# Substitutions in a nanobody against IscA

The target was IscA, an Fe-S cluster assembly iron-binding protein from *Rhodothermus*.

Target sequence: MKLRLTERDLRLRLEADDLEMLRQTGRVELATPFDAQTAFTCTLRIDAQTAVPVAHLDGSRLTVLLPTDEARQWLDSDQIGIEARQSAGPNRTLKLLIEKDIGCRHKPQARPSDATVEH

Starting nanobody, numbered sequentially along the chain: EVQLVESGGGVVQPGRSLRLSCAASGFTFSDDGMHWVRQAPGKGLEWIGNIYVYGSANYNPSLKSLVTISRDDSTNTLYLQMNSLRAEDTAIYYCARIAGSLYTKRLYLDYWGKGTLVTVSS

Computed backbone of the complex, before any changes:
């Protein structure tokens, strides 16, 4: 998963394995270690409680929530991304972009992936 | 403690339908995807299908017309509906929870029920 932050935009780009993690477990995370004890994390999570896509920052932990129904429509279709906006203070808006990474889609559809069966 | 308990197995005649249940406890069921897997006598594990956290299901192509997976997050229960049962559907049926490793992005089934036996016999 790739994160781009600017003063006005938060963009997440998900590759195929990120998308499958999100489908299967309801979450996907990027972690960047800064030393042995600290890391920056960004978690994208499907959430049943949120009404709209929203981002929360708590210290070094960024969490982006997607409403369940909006996530289903996005993940089960050819829709490239989700766009949303949230207040970032007086007269300030943060734009959220959660997108499938656009690559060549010329390969045949894969068989259903992917759960490793362990016993 | 995570627990998965399958029920609804037993002896049924060929051509009949059967619904299996999986009762989940010890985790937030609505936050996780779930899978059904079976093992016929003397055979390896066979994937039946899964259901995502948002409710969409996928099936083994060889079983797609015969099975339906659903979930009820209000009762923490996973279901497997099986129709037109055949002798080859005789197996132990397991429900399992999917988990993912953050750094490797590997998916694996981390918790399994004990299974429920379905015997399709005249």
């Amino acid at each position: 998963m790739k994160l781009r932050l600017t003063e006005r935009d938060l963009r997440l780009r998900l590759e195929a394995d990120d998308l499958e993690m999100l489908r299967q477990t309801g979450r996907v995370e990027l972690a960047t270690p800064f030393d042995a004890q600290t890391a920056f994390t960004c978690t994208l999570r499907i959430d049943a409680q949120t009404a709209v896509p929203v981002a929360h920052l708590d210290g070094s932990r960024l969490t982006v929530l997607l409403p369940t129904d909006e996530a289903r429509q996005w993940l089960d279709s050819d829709q490239i991304g989700i766009e949303a906006r949230q207040s970032a203070g007086p007269n300030r808006t943060l734009k959220l972009l959660i997108e499938k990474d656009i690559g060549c889609r010329h390969k045949p559809q894969a068989r259903p992936s992917d759960a490793t069966v362990e016993h | 403690e995570v627990q998965l308990v399958e029920s609804g197995g037993g002896v049924v005649q060929p051509g009949r339908s059967l619904r299996l249940s999986c009762a989940a406890s010890g985790f937030t069921f609505s936050d996780d995807g779930m899978h059904w897997v079976r093992q016929a006598p003397g055979k390896g594990l066979e994937w039946i299908g899964n259901i995502y956290v948002y409710g969409s299901a996928n099936y083994n192509p060889s079983l797609k017309s015969l099975v339906t997976i659903s979930r009820d997050d209000s009762t923490n229960t996973l279901y497997l509906q099986m129709n037109s049962l055949r002798a080859e559907d005789t197996a132990i049926y397991y429900c399992a929870r999917i988990a993912g490793s953050l750094y490797t992005k590997r998916l694996y089934l981390d918790y399994w029920g004990k299974g429920t036996l379905v015997t399709v016999s005249s």

All structures and binding outcomes described here were computed predictions rather than measurements.

## S101V

Owing to S101V in the binder's CDR3, the predicted complex weakened greatly. S101 had only grazed target M21, and the valine variant could not be placed reliably on the target. So slight a contact does not explain the loss, although a branched, nonpolar side chain may have suited the loop's shape poorly.

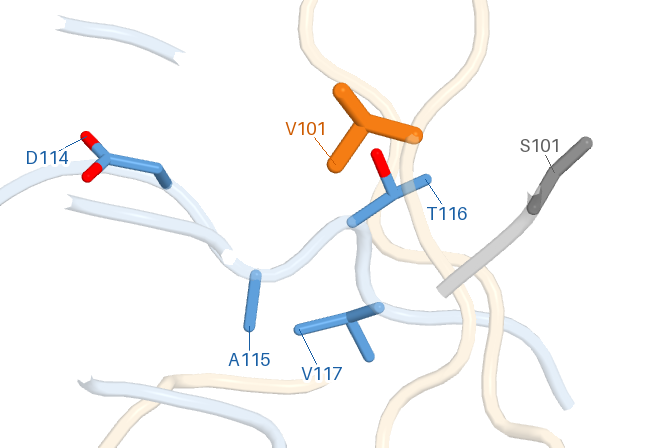
S101V overlaid on the parent's pose near target D114, A115, T116 and V117, with the old side chain in gray, the new one in orange and target residues in blue. Here and below, any dashes link polar atoms that lie close in one sampled model; the text follows the consensus of the predictions, so the two can differ.

## Y54R

With the starting sequence still the baseline, Y54R in CDR2 sharply lowered predicted affinity. Y54 had rested against target R23, I46, R72, L75 and D76, with a hydrogen bond to D76 and a backbone hydrogen bond to R72. Arginine gave no dependable binding arrangement. It removed the aromatic ring and brought a positive charge toward two target arginines, and both changes probably hurt.

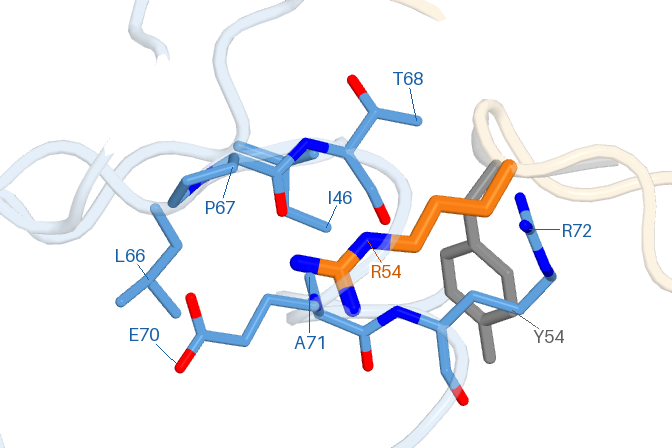
Y54R overlaid on the parent's pose, with target residues including I46, T68 and R72.

## D32H

Relative to the parent sequence, D32H in CDR1 made the predicted interaction stronger. D32 had formed a salt bridge with target R27, whereas H32 only brushed target Q24. Binder D31 also lost its backbone hydrogen bond to R27. These losses do not explain the gain, but they show that a modelled salt bridge can be dispensable. D32H was carried forward.

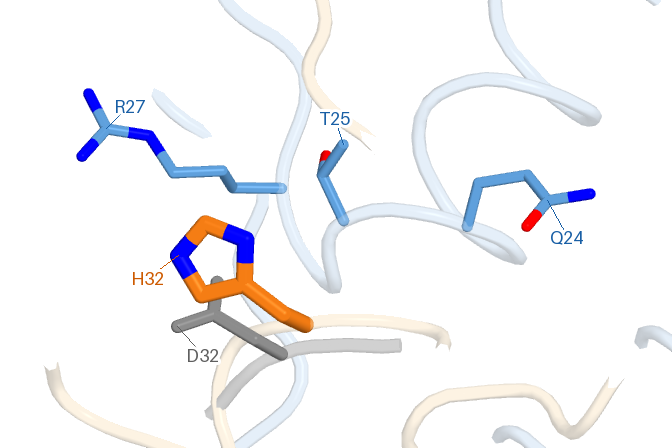
D32H with target Q24, T25 and R27.

## Y54Q

Compared with the new parent sequence, Y54Q made the nanobody a far poorer predicted binder. The tyrosine had lain against target R23, R72, L75 and D76 and hydrogen-bonded to D76, while the glutamine variant found no convincing position. Glutamine is neutral and can form hydrogen bonds, so this result suggested that the ring's broad nonpolar surface mattered, apart from any question of charge.

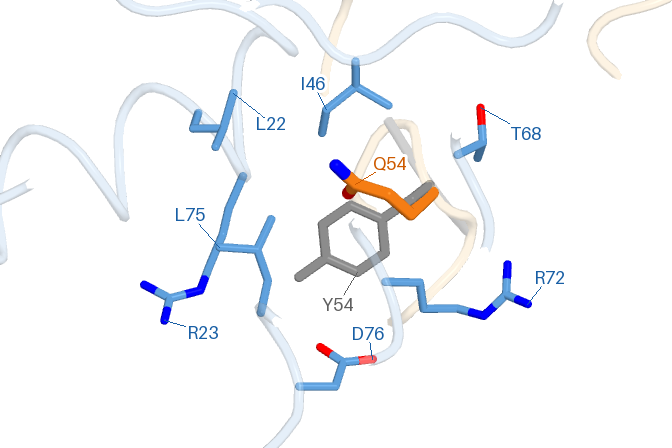
Y54Q overlaid on the parent's pose, with target residues including R23, R72, L75 and D76.

## K105W

Owing to K105W in CDR3, the modelled complex weakened. K105 had contacted target D17 and M21 and formed a salt bridge with D18. Tryptophan lay against target V28 instead. That hydrophobic contact apparently could not replace a positive charge beside the acidic end of the target helix.

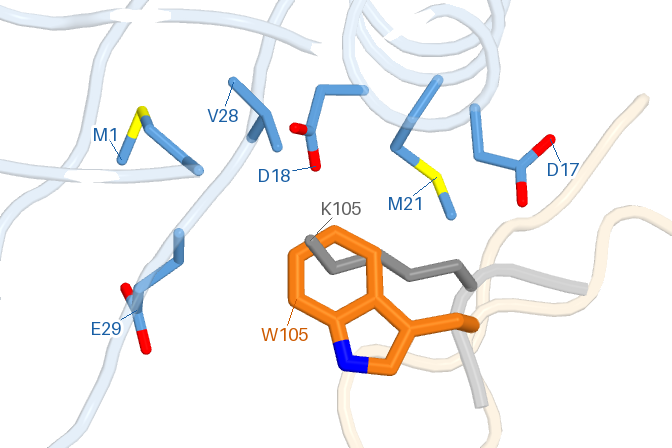
K105W with target residues including D17, D18, M21 and V28.

## L107G

With the parent sequence as the baseline, L107G in CDR3 greatly lowered predicted affinity. L107 had covered target E20, M21 and Q24 along one face of a helix, and with glycine the binder's placement became uncertain. Glycine removes the side chain and loosens the backbone, so the substitution may have cost both packing and loop shape.

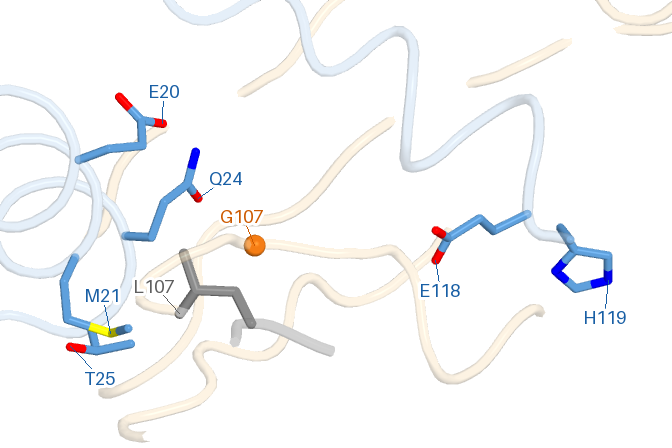
L107G with target residues including E20, M21, Q24 and T25.

## Y52D

Relative to the parent sequence, Y52D in CDR2 made the predicted interaction far weaker. Y52 had leaned on target R23 and Q24, but the aspartate variant yielded no reliable complex. Although aspartate might seem a natural partner for R23, it is short and costly to shield from water, and nearby target E20 may have repelled it.

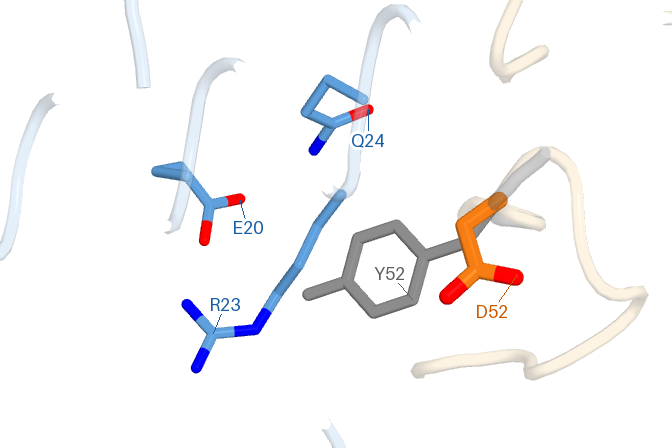
Y52D overlaid on the parent's pose, with target E20, R23 and Q24.

## Y52Q

Y52Q made the nanobody a roughly equivalent binder to its parent in the prediction. Q52 kept the contact with target R23 and lost the one with Q24, which binder V53 picked up. A neutral side chain longer than aspartate therefore seemed sufficient here, even without a ring. The parent sequence kept Y52.

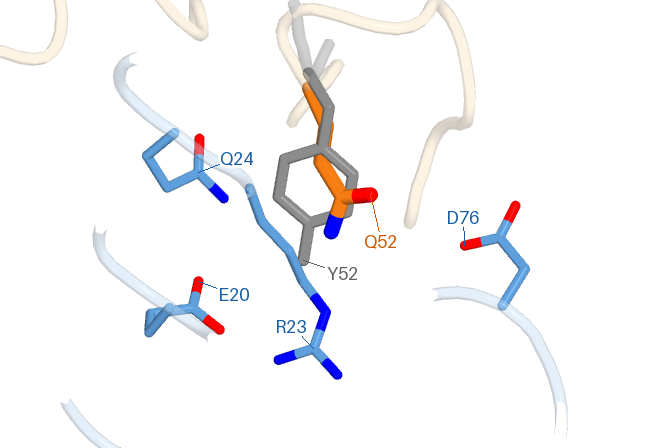
Y52Q with target E20, R23, Q24 and D76.

## I98V

Owing to I98V in CDR3, the predicted complex strengthened. Both isoleucine and valine sat against target Q24, so the contacts alone do not account for the difference. Valine is similarly branched but one carbon smaller, and it may have fitted more comfortably beside Q24. I98V joined D32H in the parent sequence.

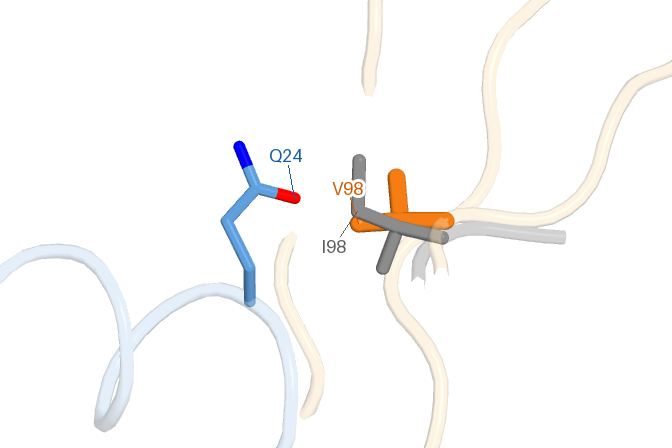
I98V with target Q24.

## Y54V

With the updated parent as the baseline, Y54V lowered predicted affinity. Valine touched target I46 and R72 and made a backbone hydrogen bond to R72, but gave up the tyrosine's contacts with R23, L75 and D76, including the hydrogen bond to D76. Binder Y52 gained a hydrogen bond to target E20. The penalty was milder than those of arginine and glutamine on earlier parents, which suggested that a small nonpolar group could do part of the ring's job.

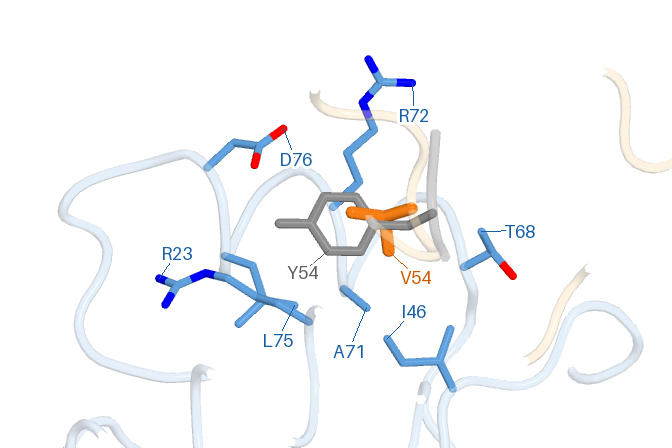
Y54V with target residues including R23, I46, R72, L75 and D76.

## Y54R on the parent carrying D32H and I98V

Relative to this parent sequence, Y54R made the predicted interaction far weaker. The tyrosine's packing against target R23, R72, L75 and D76 again gave way to a complex with no trustworthy arrangement. Gains in the other two loops had evidently not made arginine tolerable here.

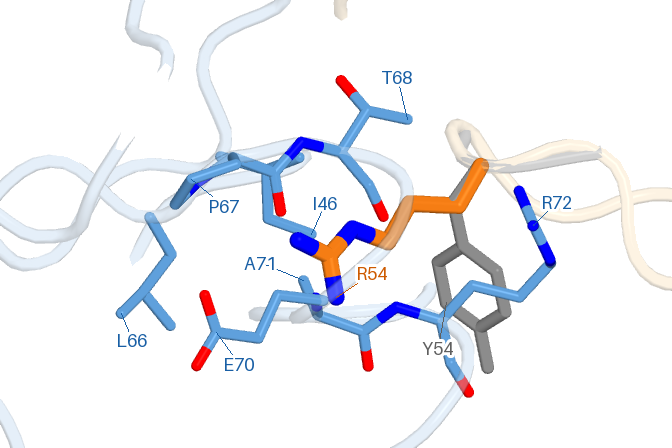
Y54R overlaid on the parent's pose, with target residues including I46, A71 and R72.

## D31S

D31S in CDR1 left the nanobody about as good a predicted binder as its parent. Aspartate and serine each made only glancing contact with target Q24 and T25, so there was probably little to lose or gain in this design. D31 was retained.

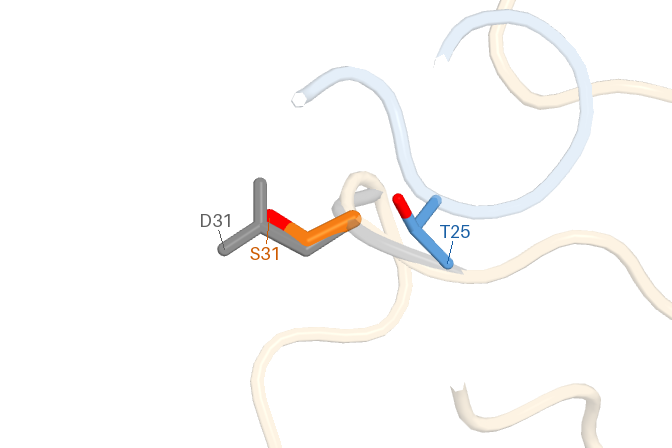
D31S with target T25, the parent binder overlaid on the new pose.

## Y52F

With Y52F, the modelled complex stayed about as strong as before. Phenylalanine met target R23 and Q24 just as tyrosine had. The two differ only by a hydroxyl group, which therefore appeared to contribute little. The substitution was not carried forward.

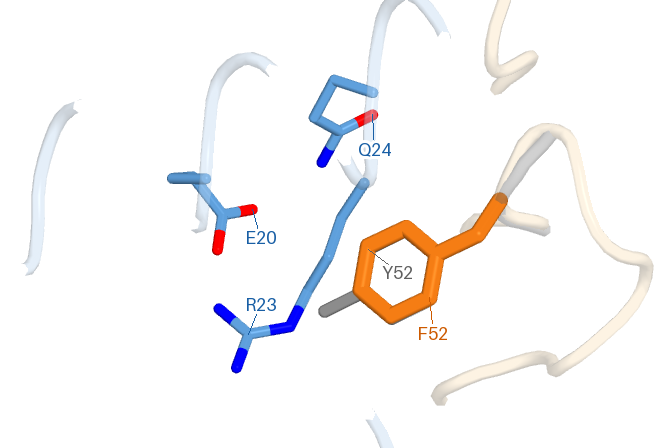
Y52F with target E20, R23 and Q24.

## Y108W

With the parent sequence as the baseline, Y108W in CDR3 raised predicted affinity. Neither residue touched the target consistently, but binder L102 gained a contact with target V28. The effect was probably indirect, with the larger ring perhaps supporting a loop shape that presented L102 to the target's strand. Y108W entered the parent sequence.

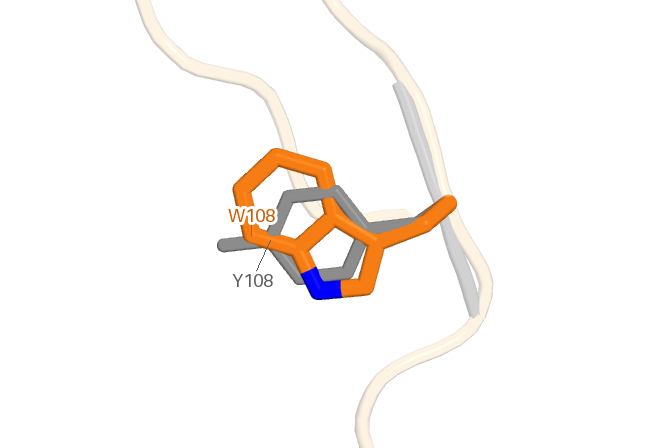
Y108W with the parent binder overlaid on the new pose and no target residue near enough to draw.

## S101D

Relative to the new parent sequence, S101D made the predicted interaction neither clearly stronger nor weaker. Aspartate, like serine, just skimmed target M21. Binder L102 lost its contact with target V28 without evident cost, a reason for caution in crediting that contact for the Y108W gain. Set beside S101V, this suggested a preference for small polar residues at position 101, although the parents differed. S101 was kept.

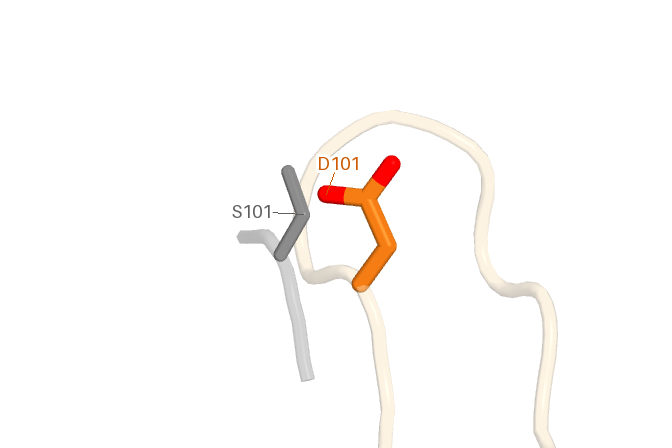
S101D, with no target residue near enough to draw.

## L107P

L107P made the nanobody a far poorer predicted binder than its parent. Proline still met target E20, M21 and Q24, but the binder shifted. Its L102 lost target R27 and V28, and its K105 lost the salt bridge to target D18. New contacts, from binder Y54 to target I46 and binder L102 to target L30, did not compensate, nor did a hydrogen bond from binder H35 to target Q24. Proline's constrained backbone probably distorted CDR3, so keeping the same neighbours was not enough.

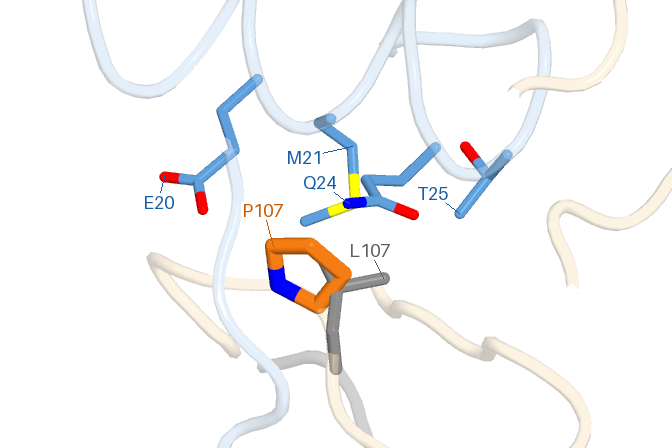
L107P with target E20, M21, Q24 and T25.

## K105R

With K105R, the predicted complex held about as well as before. Arginine kept the contact with target D17 and the salt bridge to D18, though not lysine's packing against D18 and M21. The binder moved, and its framework W47 lost contact with target P112. Together with K105W, this pointed to positive charge as the useful feature. The parent sequence kept K105.

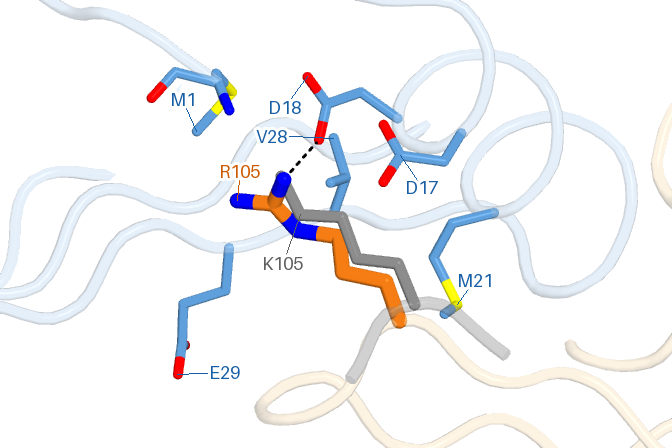
K105R with target residues including D17, D18 and M21.

## The design carrying D32H, I98V and Y108W

The best design combined D32H, I98V and Y108W. It was predicted to bind far better than the starting sequence, with a confidently modelled interface.

Final sequence: EVQLVESGGGVVQPGRSLRLSCAASGFTFSDHGMHWVRQAPGKGLEWIGNIYVYGSANYNPSLKSLVTISRDDSTNTLYLQMNSLRAEDTAIYYCARVAGSLYTKRLWLDYWGKGTLVTVSS

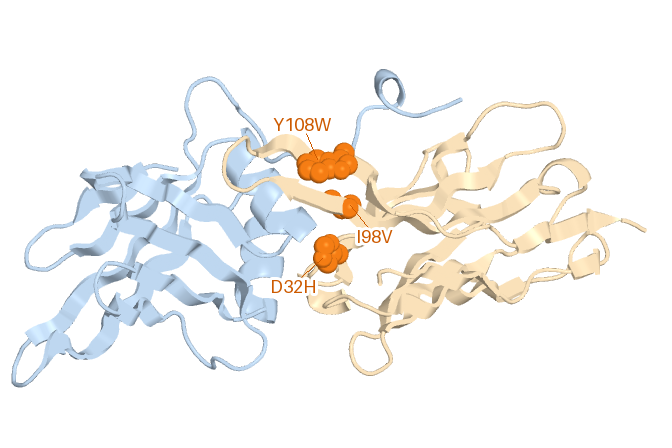
The whole final complex, with the target in pale blue, the binder in pale orange and the D32H, I98V and Y108W side chains as orange spheres.

## What this target wants from a binder

The predictions favored a binder that gripped the target helix from D17 to T25 with both CDR2 and CDR3. In CDR3, this meant leucine at 107 against target E20, M21 and Q24, a positive side chain at 105 beside target D17 and D18, and valine over isoleucine at 98. In CDR2, it meant tyrosine at 54, spanning target R23, R72, L75 and D76, and a sizeable neutral residue at 52, where tyrosine, phenylalanine and glutamine all served.

In the final model, binder G33 and V53 made backbone hydrogen bonds to target Q24 and R23, respectively. Binder S56 hydrogen-bonded to target D76, binder L102 covered target M21 and R27 to E29, and binder W47 met target P112. None of these binder positions was varied. Binder D31 formed a salt bridge with target R27, though serine had done as well in an earlier parent lacking that bridge.

Where direct contact was slight or absent, the predictions favored histidine at 32 and tryptophan at 108, and accepted serine or aspartate at 101. They disfavored arginine, glutamine or valine at 54, aspartate at 52, valine at 101, tryptophan at 105, and glycine or proline at 107.